A nanobody against a Methanobrevibacter VapC toxin

The starting design was a 113-residue nanobody (VHH) seated on a mostly helical face of its target, a type II toxin-antitoxin system VapC family toxin from Methanobrevibacter sp. All complexes here were modelled, and the binding outcomes were predicted from them rather than measured.

Target: MIFIDSSYYIARLIEDDKFHKRAIELEPQLNEKRYINSTVLNETLNAFGSNGGEEINDLFIYLNEMNEIVYLKEKDYAESVKLSGYYNSSINFSDCTILESMQKLGINKIVSFDSDFSKIKGLSVIK

Starting design: QVQLVESGGGLVQPGRSLRLSCAASGYTLRHAEVAWYRQAPGKQRELVASIIGSVSIAYADSVKGRFTISRDNGKNTVYLQMNSLKPEDTAVYYCNVPARDYWGQGTQVTVSS

Modelled complex:
């Protein structure tokens, strides 16, 4: 099981992204079941919101087909707030929701180009 | 029952062009990711190009500017136009739907003098 950060999908789908080439190289290696949460879903959809309803609809279908999506509930936000306090706000709240989803699922591998995940003990970062 | 059928491969001289087709039955390609992969003897399968609905087109760096992926929704078919072919493009080319792990049988492309 692997968790996917929005930085991977943004890089994979946007040709001009700094990490586009790396995302293309990585994709054949991502053979495990993929998970994202509502935070990753929202961030990825926001990157593509410019071309009317069809592009967003196709992206949502793609993300649902490629991933299991964890839709965050009130309890997840409460746990993410506690996690933010544990890290003394050194990890932004969006990343805290990702870490909380990973902990709840028992996932310790994340695909991300965000350097902040490399600083977290017990987390294996695929970049 | 889903079937992906590649066609258009062959033997060509360097600098020439080929157009590969991937026709699907039992699955609608319009909104899906469809990818072309290739595998040369003794090498791992590598991504060549992909098209994701109306969202995105991506290419491997080695084919960028020479290859073009396109889709004809009326024929439920995805194409790979391969221009300026080089000997290093020699491989079996596979059509793939990554979300469902559907694969075609492959079509051989050989670029040789």
């Amino acid at each position: 099981m692997i968790f996917i950060d929005s930085s991977y999908y943004i890089a994979r789908l946007i040709e001009d992204d700094k990490f586009h080439k790396r995302a293309i190289e990585l994709e054949p290696q991502l053979n495990e079941k993929r998970y994202i949460n509502s935070t990753v879903l929202n961030e990825t959809l926001n990157a593509f919101g410019s071309n009317g309803g069809e592009e967003i609809n196709d992206l949502f279908i793609y993300l649902n087909e490629m991933n299991e999506i964890v839709y965050l509930k009130e309890k997840d936000y409460a746990e993410s707030v506690k996690l933010s306090g544990y890290y003394n706000s050194s990890i932004n709240f969006s990343d805290c929701t990702i870490l909380e989803s990973m902990q709840k699922l028992g996932i310790n591998k994340i695909v991300s180009f965000d350097s902040d995940f490399s600083k977290i003990k017990g987390l294996s970062v695929i970049k | 029952q889903v079937q992906l059928v590649e066609s258009g491969g062959g033997l060509v001289q360097p600098g020439r062009s080929l157009r590969l087709s991937c026709a699907a039955s039992g699955y609608t390609l319009r909104h899906a990711e469809v990818a072309w992969y290739r595998q040369a003897p003794g090498k791992q399968r590598e991504l060549v190009a992909s098209i994701i609905g109306s969202v995105s087109i991506a290419y491997a760096d080695s084919v960028k500017g020479r290859f073009t992926i396109s889709r004809d929704n009326g024929k439920n078919t995805v194409y790979l136009q391969m221009n300026s072919l080089k000997p290093e493009d020699t491989a079996v080319y596979y059509c793939n739907v990554p979300a469902r792990d559907y694969w075609g049988q492959g079509t051989q492309v050989t670029v040789s003098s």

Numbering runs sequentially along each chain, not by an antibody scheme. The binder's CDR2 loop supplied much of the interface, reaching from target Arg12 and Leu13 to the helix carrying Asp58, Leu59 and Tyr62. CDR1 met the same helix, and CDR3 touched target Glu65. In the framework, Leu47 rested on target Ile24, while Asp61 and Lys64 formed salt bridges with target Lys21 and Glu15, respectively.

1. The first mutant changed binder valine 55 to methionine. In CDR2, the valine nestled among target Phe48, Glu55, Asp58 and Leu59. When methionine was put in, predicted affinity fell. Met55 kept only Glu55, and although binder Ile57 gained contact with target Leu13, binder Ser50 and Ser54 lost their hydrogen bonds. The long, flexible side chain probably fitted poorly and shifted the loop.

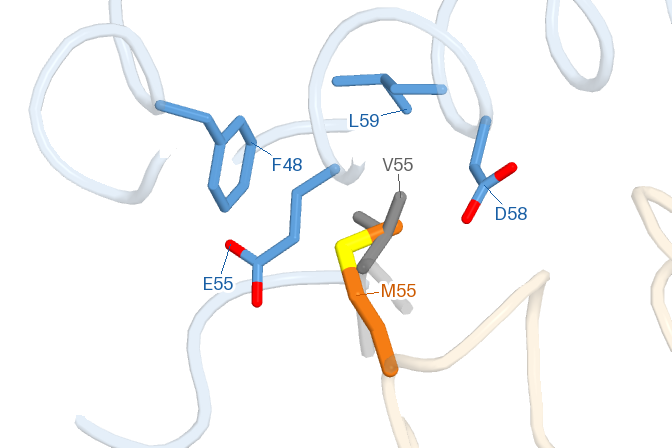
Valine 55 to methionine, with the old side chain gray, the new one orange, and target Phe48, Glu55, Asp58 and Leu59 blue. In every panel, a dashed line is a polar contact in that particular model; the text follows the consensus of the predictions, so the two can differ.

2. Changing serine 50 to glutamate replaced a CDR2 residue that hydrogen-bonded to target Arg12. With this mutation, the target was expected to be held more weakly. Glu50 formed a salt bridge with Arg12 and binder Val55 reached target Leu13, but binder Leu47 left target Ile24 and binder Ser56 lost its bond to the Leu13 backbone. Accommodating the larger residue apparently cost more than the charge pair returned.

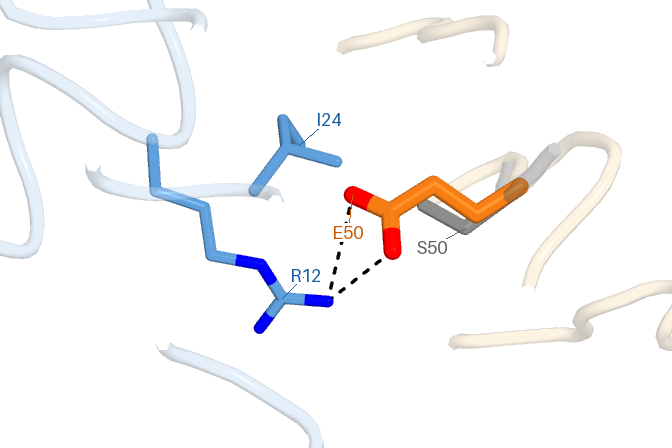
Serine 50 to glutamate, beside target Arg12 and Ile24.

3. This mutant combined arginine 30 to valine in CDR1 with glycine 53 to serine in CDR2. Arg30 had no lasting target contact, and Gly53 only grazed target Asp58. Predicted binding was worse than that of the running best. Val30 stayed unengaged and Ser53 hydrogen-bonded to Asp58, but binder Ser54 lost its backbone bond there, and binder Asp61 stopped packing against target Lys21. The loop may have needed glycine's flexibility, though neither mutation was tried alone.

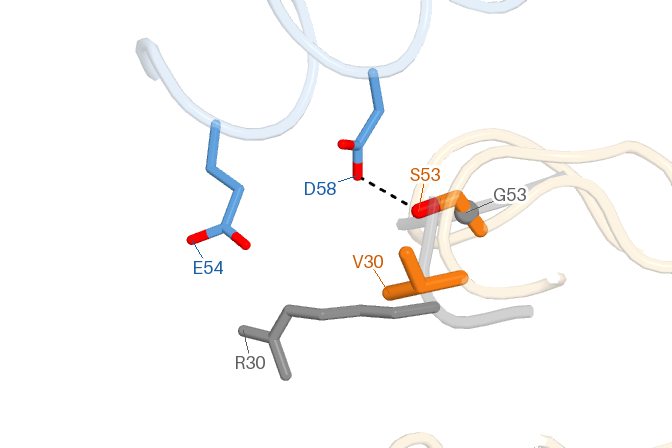
Glycine 53 to serine and arginine 30 to valine, with target Glu54 and Asp58.

4. Next came glutamate 33 to tyrosine in CDR1. The glutamate formed a salt bridge with target Arg12, leaned on Tyr62 and lay near Glu27. Against the running best, the predicted advantage went to the mutant, which was carried forward. Tyr33 hydrogen-bonded to target Arg12 and Glu27 and packed against Glu27, Tyr62 and Met66. It likely relieved repulsion between two carboxylates while adding a ring suited to the nonpolar surface nearby.

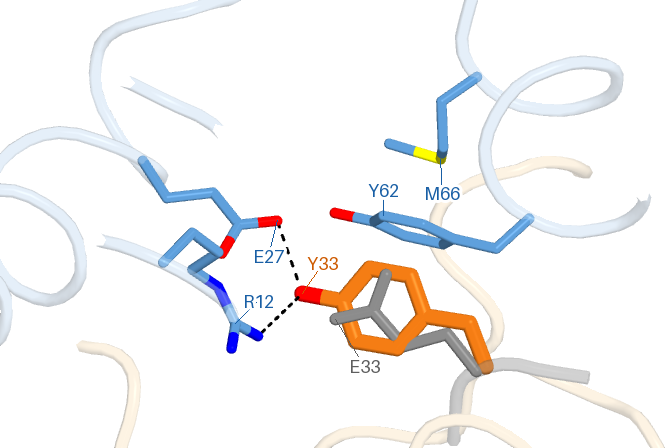
Glutamate 33 to tyrosine, among target Arg12, Glu27, Tyr62 and Met66.

5. On the Tyr33 design, serine 50 to tryptophan was paired with valine 55 to tyrosine. Ser50 had bonded to target Arg12, and Val55 had occupied the patch around target Phe48 and Leu59. The pair lowered predicted affinity sharply. No reliable binding pose emerged, so contacts could not explain the loss, although crowding by two large rings was plausible.

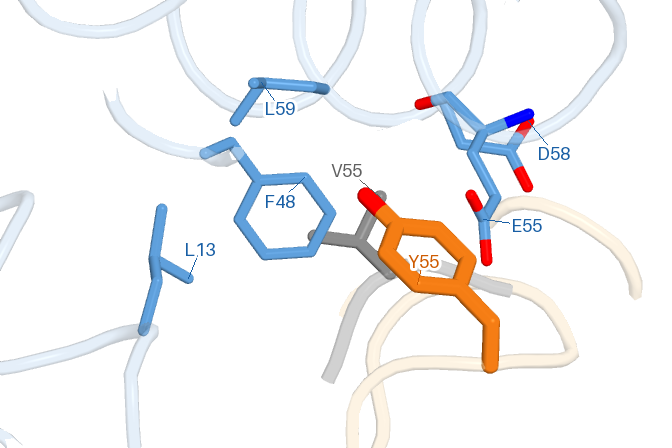
Valine 55 to tyrosine, with the mutant laid onto the earlier pose beside target Leu13, Phe48, Glu55, Asp58 and Leu59.

6. In CDR3, alanine 99 to serine altered a residue resting against target Glu65. When serine went in, predicted affinity roughly held, and the running best kept alanine. Ser99 preserved the contact and added a hydrogen bond to Glu65. That bond may merely have replaced bonds both groups could make with water.

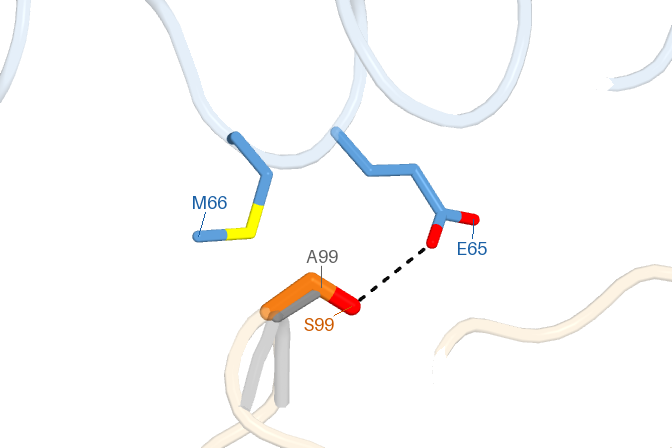
Alanine 99 to serine, beside target Glu65 and Met66.

7. Two CDR2 mutations came together, isoleucine 52 to leucine and tyrosine 59 to arginine. Ile52 lay against target Tyr62, while Tyr59 only brushed target Ile24. With both adopted, the target was expected to be held far more weakly. The mutant could not be placed with confidence, leaving it unclear whether the altered branching, the new charge or both were responsible.

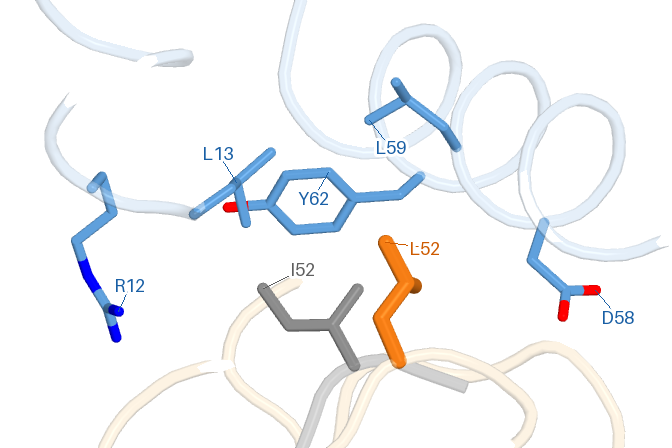
Isoleucine 52 to leucine, with target Arg12, Leu13, Asp58, Leu59 and Tyr62.

8. Valine 55 to asparagine put an amide where the valine met target Phe48, Glu55, Asp58 and Leu59. Computed binding was far worse than that of the running best. Asn55 barely reached Glu55, and binder Ser54 lost both its backbone and side-chain bonds to Asp58. A polar group probably could not settle on this partly hydrophobic patch, loosening its neighbour too.

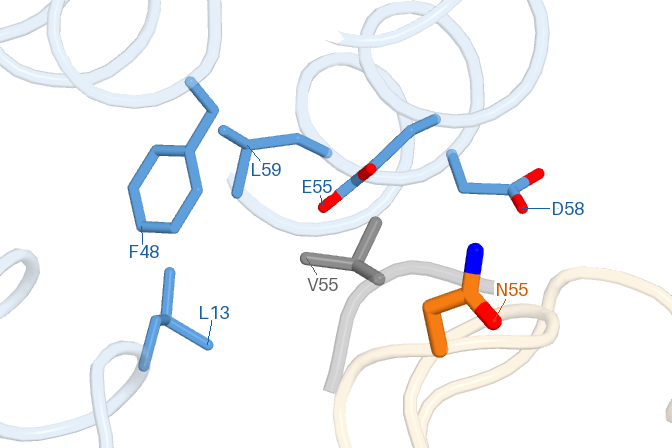
Valine 55 to asparagine, with target Leu13, Phe48, Glu55, Asp58 and Leu59.

9. Serine 56 to glutamate changed a CDR2 residue that, in the running best, lightly touched target Arg12 and Leu13. The predicted advantage went to the running best. Glu56 made a salt bridge with Arg12 and lay against Leu13, but binder Val55 came off target Phe48. Reaching for the arginine may have drawn the valine away from its hydrophobic seat.

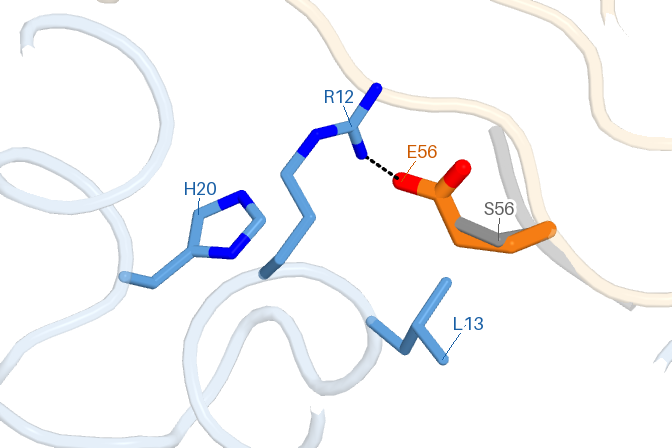
Serine 56 to glutamate, near target Arg12, Leu13 and His20.

10. This mutant joined histidine 31 to lysine in CDR1 with serine 50 to glutamine. The original residues hydrogen-bonded to target Asp58 and Arg12, respectively. Together the mutations greatly lowered predicted affinity, and the complex was too uncertain to yield contacts. Limited room at position 50 was one possible cause, but the lysine's share could not be separated.

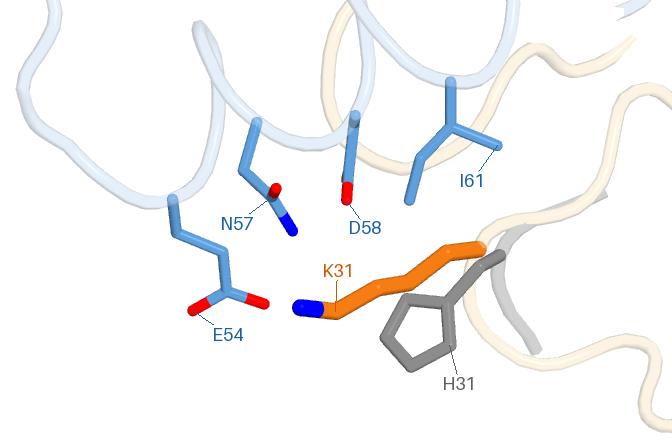
Histidine 31 to lysine, near target Glu54, Asn57, Asp58 and Ile61.

11. Valine 55 to phenylalanine was combined with serine 56 to asparagine. Val55 sat on the target's Phe48 and Leu59 patch, and Ser56 skimmed target Arg12 and Leu13. When both were introduced, predicted affinity stayed about level, and neither was kept. Phe55 contacted target Glu55, Asp58 and Leu59 but not Phe48, while Asn56 lay against Leu13 and bonded to its backbone. Either a larger hydrophobic residue was tolerable at 55, or the asparagine compensated for it.

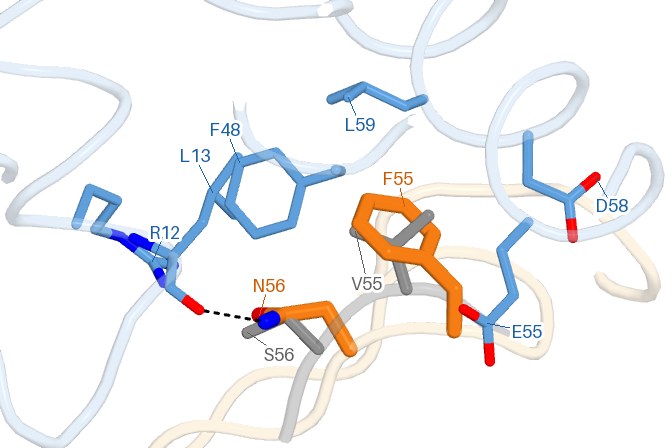
Valine 55 to phenylalanine and serine 56 to asparagine, with target Arg12, Leu13, Phe48, Glu55, Asp58 and Leu59.

12. Valine 55 to serine placed a small hydroxyl side chain where the valine touched target Phe48, Glu55, Asp58 and Leu59. With serine there, the modelled hold on the target was much weaker. Ser55 retained only a glancing contact with Glu55. As with asparagine, the loss of nonpolar packing was the likely cause.

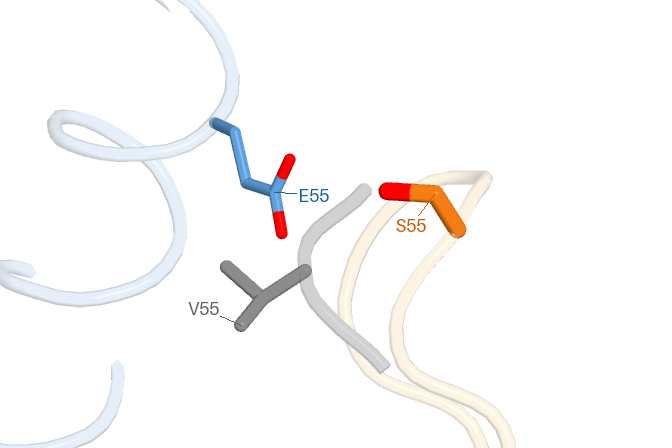
Valine 55 to serine, with the old binder laid onto the new pose beside target Glu55.

13. Tyrosine 33 to lysine replaced the residue that bonded to target Arg12 and Glu27 and rested on Tyr62 and Met66. Predicted binding was much worse than that of the running best, and no dependable pose was found. Lysine could in principle have paired with Glu27, but it presumably faced repulsion from Arg12 and lacked the ring's packing surface.

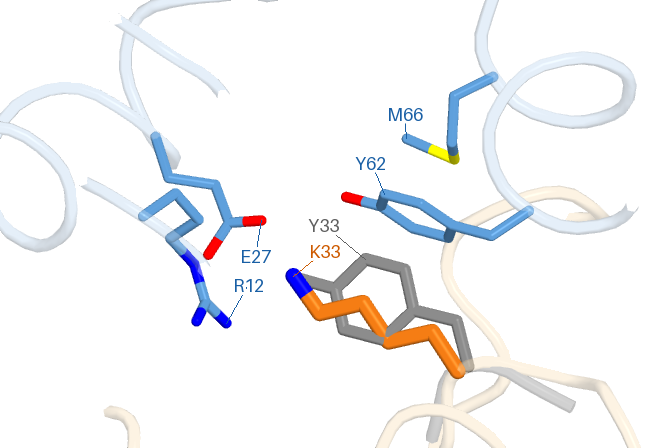
Tyrosine 33 to lysine, among target Arg12, Glu27, Tyr62 and Met66.

14. Serine 50 to tryptophan was now made alone, at the site of the hydrogen bond to target Arg12. The predicted advantage lay heavily with the running best. Trp50 pressed against target Arg12 and Ile24 without that bond, and binder Tyr27 gained a hydrogen bond to target Glu65. The ring was probably too bulky, and this mutation could by itself have accounted for the loss in mutant 5.

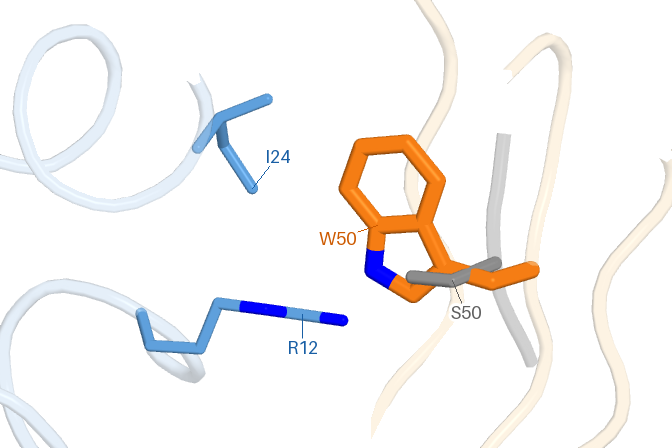
Serine 50 to tryptophan, beside target Arg12 and Ile24.

15. Aspartate 101 to serine removed a charge from a CDR3 position with no persistent target contact. The mutation left predicted affinity essentially unchanged and was not kept. Ser101 did not engage the target either, which suggested that the position lay outside the working interface.

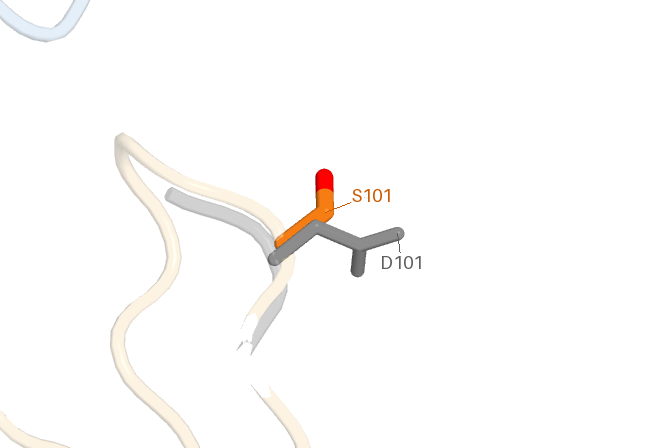
Aspartate 101 to serine, with no target residue close enough to be drawn.

16. Histidine 31 to arginine was paired with serine 54 to asparagine. Both original residues hydrogen-bonded to target Asp58, Ser54 through its backbone as well. When the pair was put in, predicted affinity rose, and the mutant became the running best. Arg31 formed salt bridges with target Glu54 and Asp58, while Asn54 preserved the serine's bonds. Arginine's long, positive side chain plausibly suited this acidic stretch of helix, but neither mutation was isolated, so the gain belonged to the pair.

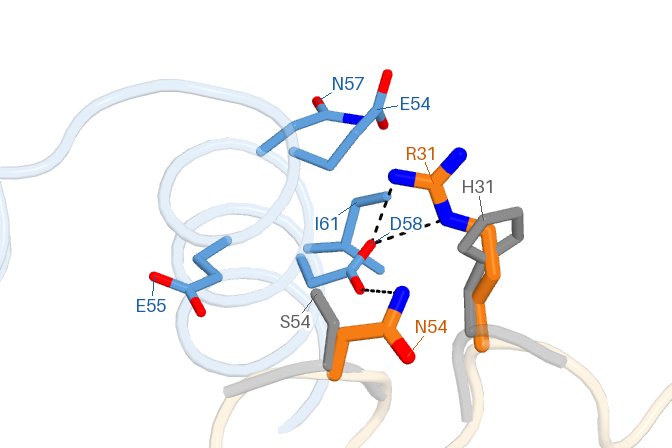
Histidine 31 to arginine and serine 54 to asparagine, with target Glu54, Glu55, Asn57, Asp58 and Ile61.

17. Binder alanine 58 to glutamate changed a CDR2 residue in faint contact with target Arg12, His20 and Ile24. With glutamate adopted, the target was expected to be held less tightly. Glu58 bonded to His20 and packed against it and Ile24, and binder Tyr27 bonded to target Glu65. However, framework Tyr37, Leu47 and Asp61 lost their packing against target Pro28, Ile24 and Lys21, respectively. The longer side chain may have propped the framework away from that helix.

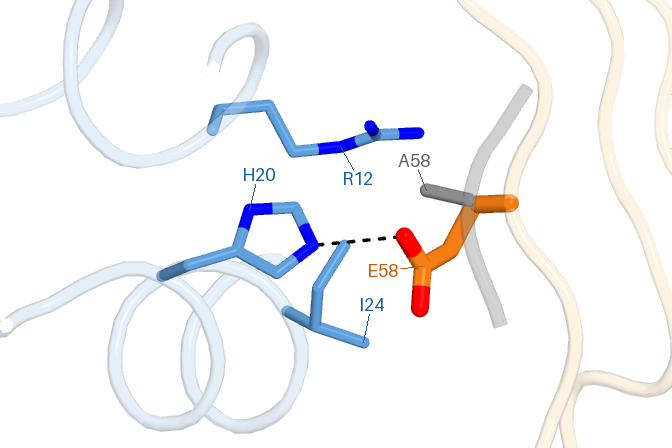
Alanine 58 to glutamate, near target Arg12, His20 and Ile24.

The best design overall was mutant 16, carrying histidine 31 to arginine, glutamate 33 to tyrosine and serine 54 to asparagine. It was predicted to bind far better than the start, with moderate confidence in its modelled interface.

Final design: QVQLVESGGGLVQPGRSLRLSCAASGYTLRRAYVAWYRQAPGKQRELVASIIGNVSIAYADSVKGRFTISRDNGKNTVYLQMNSLKPEDTAVYYCNVPARDYWGQGTQVTVSS

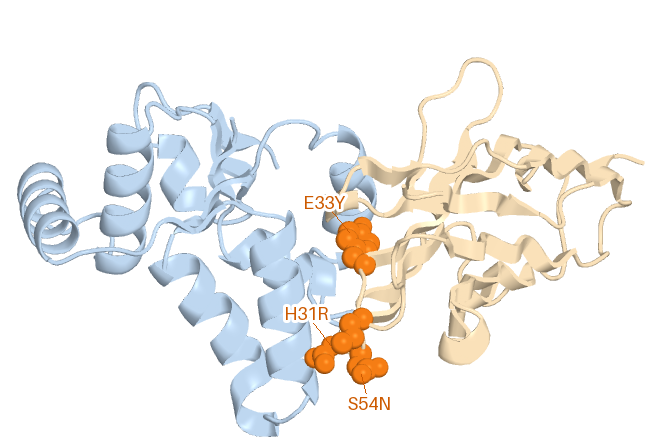
The final complex, with the target pale blue, the binder pale orange and the side chains that differ from the start as orange spheres.

For this target, the predictions favored a neutral, hydrogen-bonding aromatic at binder position 33, where tyrosine linked target Arg12 and Glu27 while covering Tyr62 and Met66. They favored Arg31 together with Asn54 against the acidic patch of target Glu54 and Asp58. Position 55 needed a hydrophobic side chain of suitable shape near target Leu59: valine served, phenylalanine was tolerated alongside Asn56, and methionine fell short. Small residues did best at binder positions 50 and 58. Around these, the favored design kept Ile52 on target Tyr62 and the framework against target Glu15, Lys21, Ile24 and Pro28.

The predictions argued against charge at binder position 33, polar residues at 55, bulk at 50, and glutamate at 50, 56 or 58. A new salt bridge or hydrogen bond brought no predicted gain when existing packing was lost along with it.